# Design review: a minibinder for holo-[acyl-carrier-protein] synthase

The target was holo-[acyl-carrier-protein] synthase.

Target sequence: MIVGIGLDVVELSRMEKLLAGPGNDRFVARVLTEQESKRLGSLQLRRRLEFISGRFAAKEAVVKAIGCGIGAVVGFKDIEVLSDKLGKPICSLSEASIKRLGWASDSYKIHIAITHERSLAAATVVIEK

Starting binder sequence: SKRRYPAEAIFRIVYKNLRFAASESEQAAALAARLEELIKENAGKILTVDEANRMLAEEAEKL

Modelled complex:
Amino acid sequence: MIVGIGLDVVELSRMEKLLAGPGNDRFVARVLTEQESKRLGSLQLRRRLEFISGRFAAKEAVVKAIGCGIGAVVGFKDIEVLSDKLGKPICSLSEASIKRLGWASDSYKIHIAITHERSLAAATVVIEK
Amino acid sequence: SKRRYPAEAIFRIVYKNLRFAASESEQAAALAARLEELIKENAGKILTVDEANRMLAEEAEKL
């Protein structure tokens, strides 16, 4: 049963301006988990922009699918998007956020896809329980 | 952001992404099929991301 769907779109030019300004390192550190930051460290220029934009769009789409927004119940660090062997994005929520949502462990599936276009990154999330 | 997009452009992105979930979810497949109709029904409309999300939530609730 689908219990939520979320979409977010990030304009790459807006993200590029944000990352060129003061506080860019703090922004990245607030949005990415430690494991995501390790993946970022090997990327350069355009790929770096696309990765950050895609993860930001993905996390916004997750909380839209949940219906809560980024905040005390689910923060950026509670959402982790890594890749499988084929590069497919795999999304997980922290145990703490699952507890705050009142969900049972292993009671949900999160489907995520991230699309990169020339001028934007877009993410779609479907949550089933 | 209050940026607006053609409804067709937004829903085609969502459709493409739902196709990845469809092999694992009959309800995702059903929603993907419904999006083909949403594209036609909303031809010429311009939507914000928030408006698109509300429409998607309404369609998912019907399933």
């Amino acid at each position: 049963m689908i219990v939520g769907i979320g979409l977010d779109v990030v304009e790459l030019s807006r993200m590029e301006k944000l990352l060129a300004g003061p506080g860019n390192d703090r922004f990245v550190a607030r949005v990415l988990t430690e494991q995501e930051s390790k993946r970022l460290g090997s990327l350069q220029l355009r790929r770096r922009l696309e990765f950050i934009s895609g993860r930001f769009a993905a996390k916004e789409a997750v909380v839209k699918a949940i219906g809560c927004g980024i905040g005390a119940v689910v923060g950026f660090k509670d959402i982790e998007v890594l890749s499988d062997k084929l590069g497919k994005p795999i999304c997980s929520l922290s145990e703490a956020s699952i507890k705050r949502l009142g969900w049972a462990s292993d009671s949900y599936k999160i489907h995520i896809a991230i699309t990169h276009e020339r001028s934007l990154a877009a993410a779609t999330v479907v949550i089933e329980k | 952001s209050k940026r607006r997009y053609p409804a067709e452009a937004i829903f085609r992105i969502v459709y493409k992404n739902l196709r990845f979930a469809a092999s694992e979810s009959e309800q995702a497949a059903a929603l993907a099929a419904r999006l083909e109709e949403l594209i036609k029904e909303n031809a010429g409309k311009i939507l914000t991301v928030d408006e698109a999300n509300r429409m998607l939530a309404e369609e998912a609730e019907k399933l």

All structures and binding outcomes described here were computed, and none came from an assay.

## 1. V14A and N17L

The predicted effect of V14A with N17L, both in helix 1, was little change in binding. N17 had hydrogen-bonded to target T115 and T124; leucine gave up those bonds but packed more broadly, reaching target H111, I112, V125 and V126. Alanine lost most of V14's contact with target L7. Gains and losses may have cancelled, and the starting sequence remained the working design.

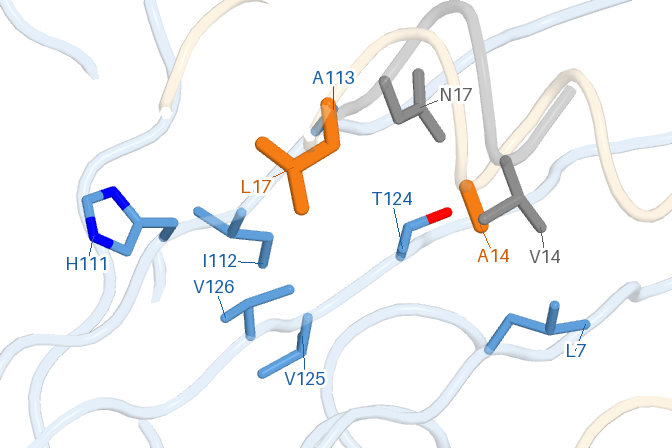
V14A and N17L are shown with old side chains in gray, new ones in orange, and target residues including L7, A113 and T124 in blue. Dashes in these pictures mark polar contacts in a single prediction; the text goes by what most predictions agree on, which may be fewer bonds.

## 2. A9K and A57R

According to the prediction, the A9K and A57R variant bound better than the working design. In helix 1, K9 grazed target E117, S119 and L120, where alanine had made no steady contact. In helix 3, R57 only brushed target I5, as alanine had. Binder V49 and L56 gained packing against target L7, while binder I13 left target A122. Attraction between lysine and target E117 may have helped, but neither mutation was tested alone. Both were carried forward.

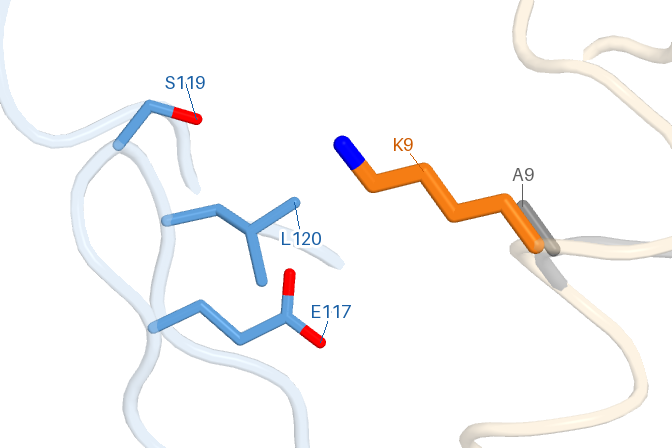
A9K is shown with target E117, S119 and L120.

## 3. N17L and Q27K

For N17L with Q27K, the predicted outcome was a loss of affinity. Leucine again traded hydrogen bonds for wider packing. In helix 2, Q27 had rested against target M1 and I2 and bonded to the I2 backbone, whereas lysine only skimmed target M1 and E128. The salt bridge from binder E24 to target K88 also disappeared, as did the packing of binder V49 and L56 against target L7. Neither mutation was kept.

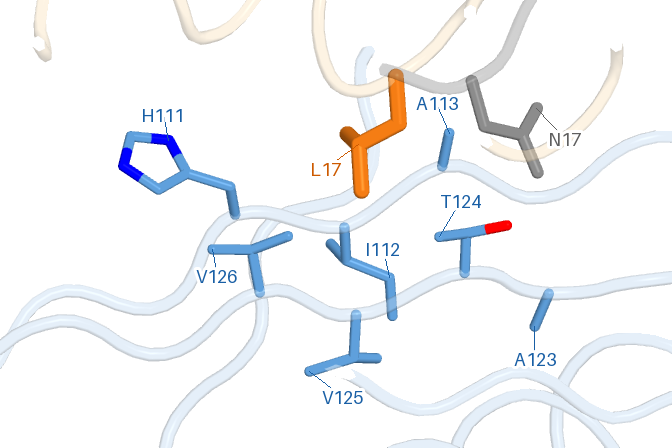
N17L is shown with target residues including H111, A113 and T124.

## 4. L18F

The binder was modified through L18F, and its predicted affinity fell. L18, in helix 1, had lightly touched target T124 and V126. Phenylalanine packed against target I5 and V126, and binder D50 gained a salt bridge to target K64. These added contacts did not explain the loss, and leucine stayed.

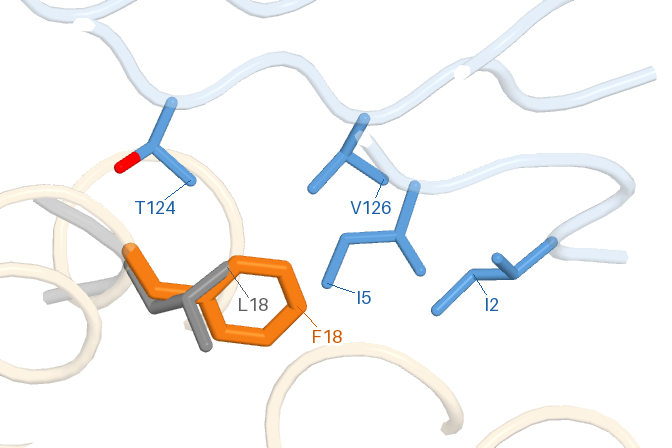
L18F is shown with target I2, I5, T124 and V126.

## 5. A28V

The expected effect of A28V was stronger binding. Alanine in helix 2 had scarcely reached target I2. Valine packed against target H111, and nearby binder L31 settled onto target I2. The slightly larger hydrophobic side chain probably filled space between the helix and the target's strands. A28V joined the working design.

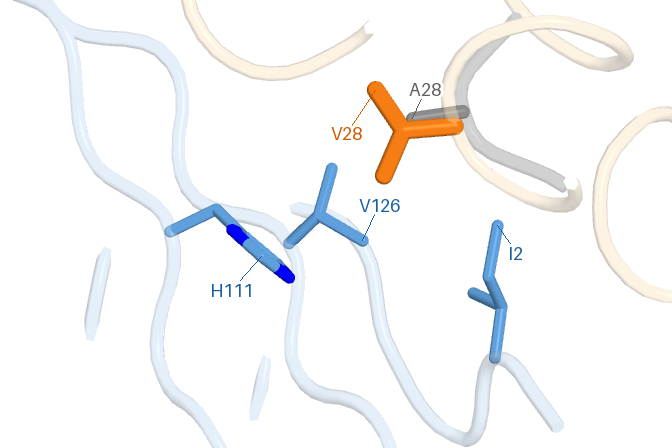
A28V is shown with target I2, H111 and V126.

## 6. N17G

The N17G variant was predicted to bind about as well as the working design. Glycine lost the hydrogen bonds to target T115 and T124 and only grazed target A113, and binder E24 lost its salt bridge. Binder I13, L18 and F20 gained packing against target A122, T124 and K88 respectively, which may have compensated. Asparagine's bonds thus appeared dispensable, although N17 was retained.

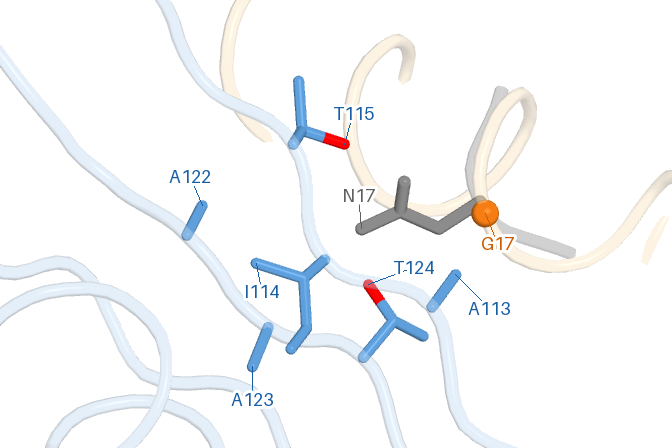
N17G is shown with target residues including A113, T115 and T124.

## 7. N17L and Q27K with V28 present

For N17L and Q27K on the updated working design, the computed outcome was lower affinity. Leucine lay against target A113, A123 and T124 without asparagine's hydrogen bonds. K27 preserved glutamine's packing against target I2, but binder L31 lost its own. The cost could not be assigned to either mutation, and both were dropped.

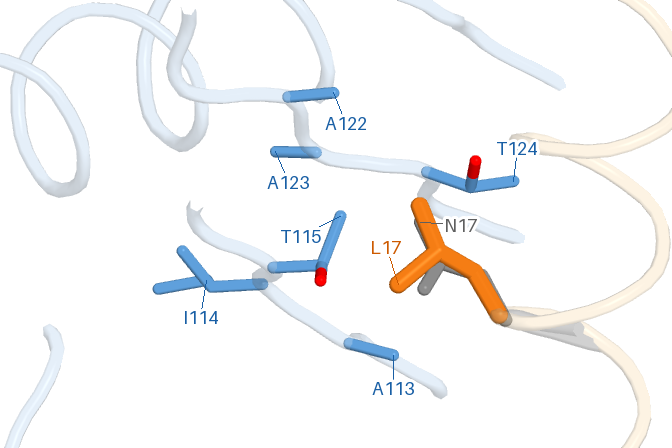
N17L is shown with target residues including A113, A123 and T124.

## 8. R3S and N17D

With R3S and N17D, modelled affinity held roughly steady. Serine removed the salt bridge between the binder's N-terminal loop and target E11. Aspartate, similar in shape to asparagine, kept its contacts and added a hydrogen bond to the target T124 backbone. Either the salt bridge mattered little or new contacts offset it. The pair was not adopted.

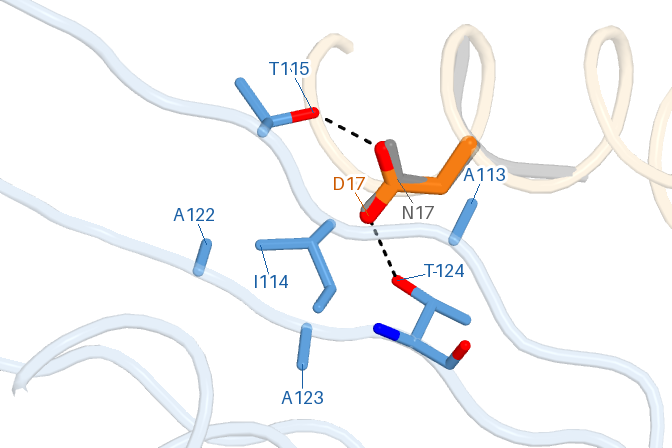
N17D is shown with target residues including A113, T115 and T124.

## 9. K9L and L56Y

The predicted effect of K9L with L56Y was much weaker binding. Leucine removed the positive charge near target E117 and only brushed target L120. In helix 3, L56 had packed against target I5 and L7; tyrosine kept I5 but exchanged L7 for T124. A bulky, polar-tipped ring may have suited this aliphatic patch poorly, though the lost charge could also have contributed. Both were discarded.

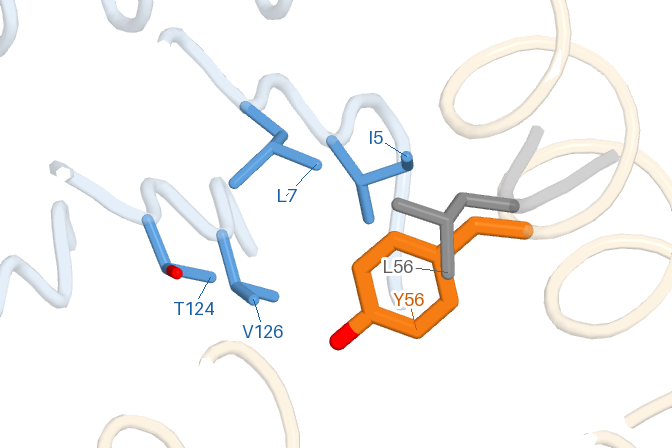
L56Y is shown with target I5, L7, T124 and V126.

## 10. Y5F and N17Q

According to the prediction, the Y5F and N17Q variant bound much like the working design. Lacking tyrosine's hydroxyl, F5 in the loop stayed on target V9 but lost its hydrogen bond and packing with target E11. The longer Q17 kept the bonds to both target threonines and reached the backbone of target A113 and A122, possibly balancing that loss. Neither was kept.

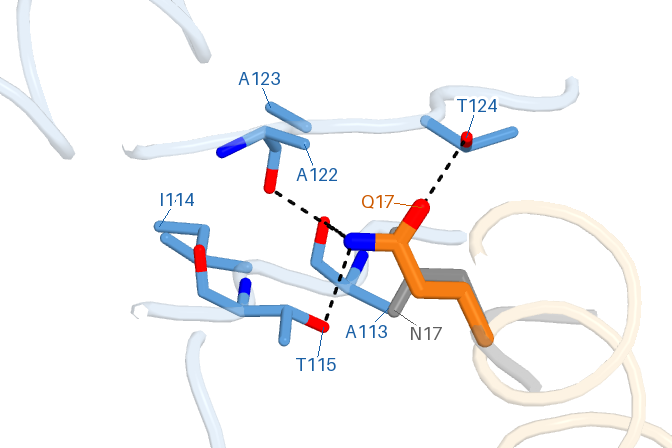
N17Q is shown with target residues including A113, T115, A122 and T124.

## 11. N17L and N53Q

For N17L with N53Q, the prediction was reduced affinity. Leucine once more offered packing without hydrogen bonds. In helix 3, glutamine kept N53's bond to the target L7 backbone and added one to target I5, but its packing moved from L7 to target G6 and K64. That shift may have been costly, though it was not isolated. The working design stood.

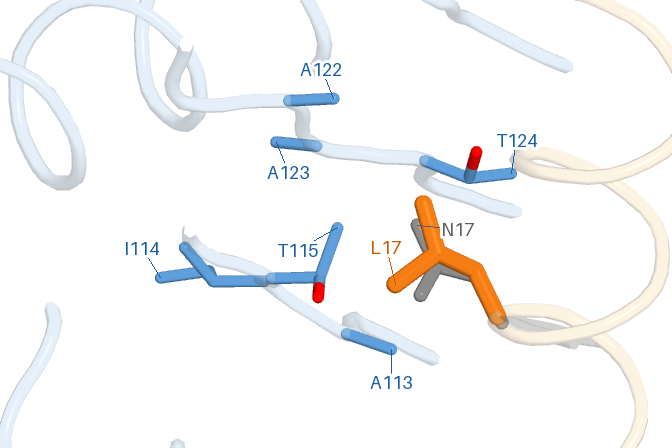
N17L is shown with target residues including I114, T115 and A123.

## 12. K9H and V49L

The binder was altered through K9H and V49L, and its computed affinity hardly moved. Histidine packed against and hydrogen-bonded to target E117, which lysine had only grazed. In helix 3, leucine covered target L7 and V9 just as valine had. Binder Y5 lost packing against target E11, perhaps offsetting the gains. Neither mutation was carried forward.

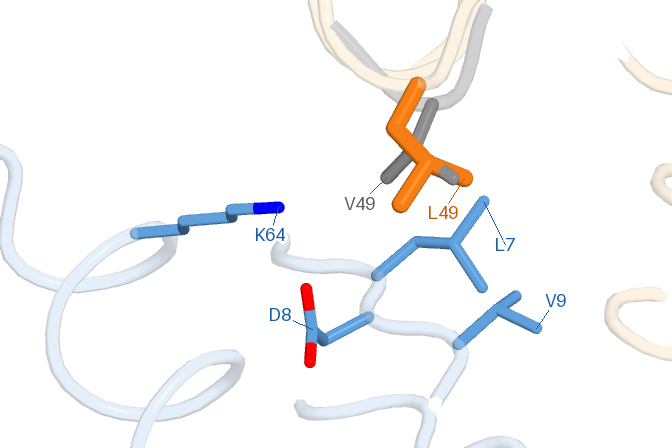
V49L is shown with target L7, D8, V9 and K64.

## 13. N17I

The predicted effect of N17I was far weaker binding. Isoleucine still packed against target A113 and T124 but could not hydrogen-bond to the threonines. That loss alone was an unlikely cause, since glycine had been tolerated, as had leucine alongside V14A. More plausibly, isoleucine's branch next to the backbone fitted badly against the target's strands. N17 stayed.

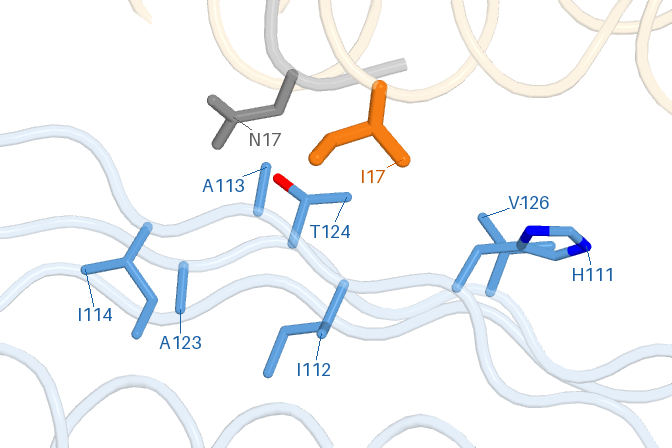
N17I is shown with target residues including H111, A113 and T124.

## 14. A21M and L35V

The A21M and L35V variant was predicted to bind better than the working design. In helix 1, A21 had touched only target H111, whereas the long, flexible methionine also reached target I112, A113, T124 and V126. Binder I13 and L18 gained packing too. Position 35, in helix 2, made no lasting target contact with either side chain, so methionine seemed the likelier contributor, although it was not tested alone. Both were adopted.

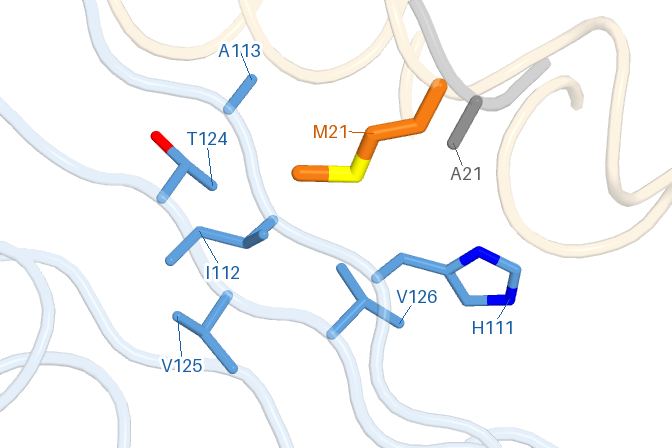
A21M is shown with target residues including H111, A113, T124 and V126.

## 15. Y5L

For Y5L, the modelled outcome was essentially unchanged affinity. Tyrosine had packed against target V9 and E11 and hydrogen-bonded to E11, while leucine merely skimmed V9. This suggested that the tyrosine's contacts contributed little. Y5 remained.

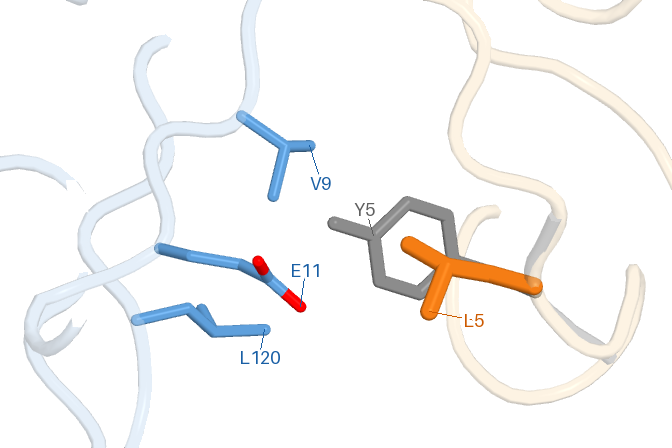
Y5L is shown with target V9, E11 and L120.

## 16. I13V and E24D

With I13V and E24D shortening two helix 1 side chains, predicted affinity stayed about level. Valine kept isoleucine's contact with target T115 and exchanged target E117 for A122. Aspartate preserved the salt bridge to target K88 but lost glutamate's hydrogen bond to target H111. Neither was kept.

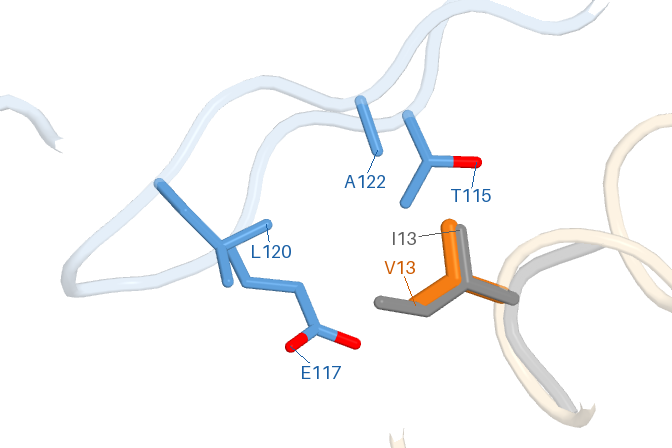
I13V is shown with target T115, E117, L120 and A122.

## The final design and what the target favored

The best design carried A9K, A21M, A28V, L35V and A57R. It was predicted to bind far better than the starting sequence, with a confidently modelled interface.

Final binder sequence: SKRRYPAEKIFRIVYKNLRFMASESEQVAALAARVEELIKENAGKILTVDEANRMLREEAEKL

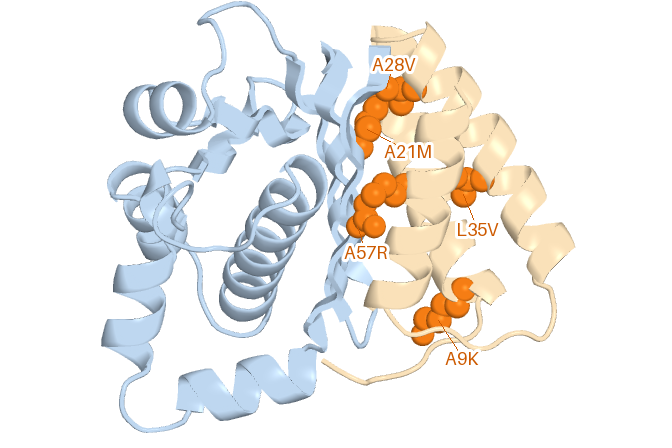
The whole final complex is shown with the target in pale blue, the binder in pale orange, and side chains that differ from the start as orange spheres.

The predictions favored aliphatic side chains against the target's strands: binder M21 and V28 over target H111 and V126, and binder I10, V14, V49 and L56 along target I5, L7 and V9. Polar contacts complemented these, with binder Q27 and N53 bonding to the target backbone and an acid at position 24 pairing with target K88. Lysine or histidine at binder position 9 appeared to suit target E117, while the loop contacts with target E11 seemed replaceable.

At binder position 17, the predictions accommodated asparagine or glycine and, in paired variants, aspartate or glutamine. They disfavored isoleucine there and phenylalanine at position 18. Q27K, N53Q, K9L and L56Y appeared only in pairs predicted to weaken binding, and N17L was never part of a gain, so these warranted caution without individual blame.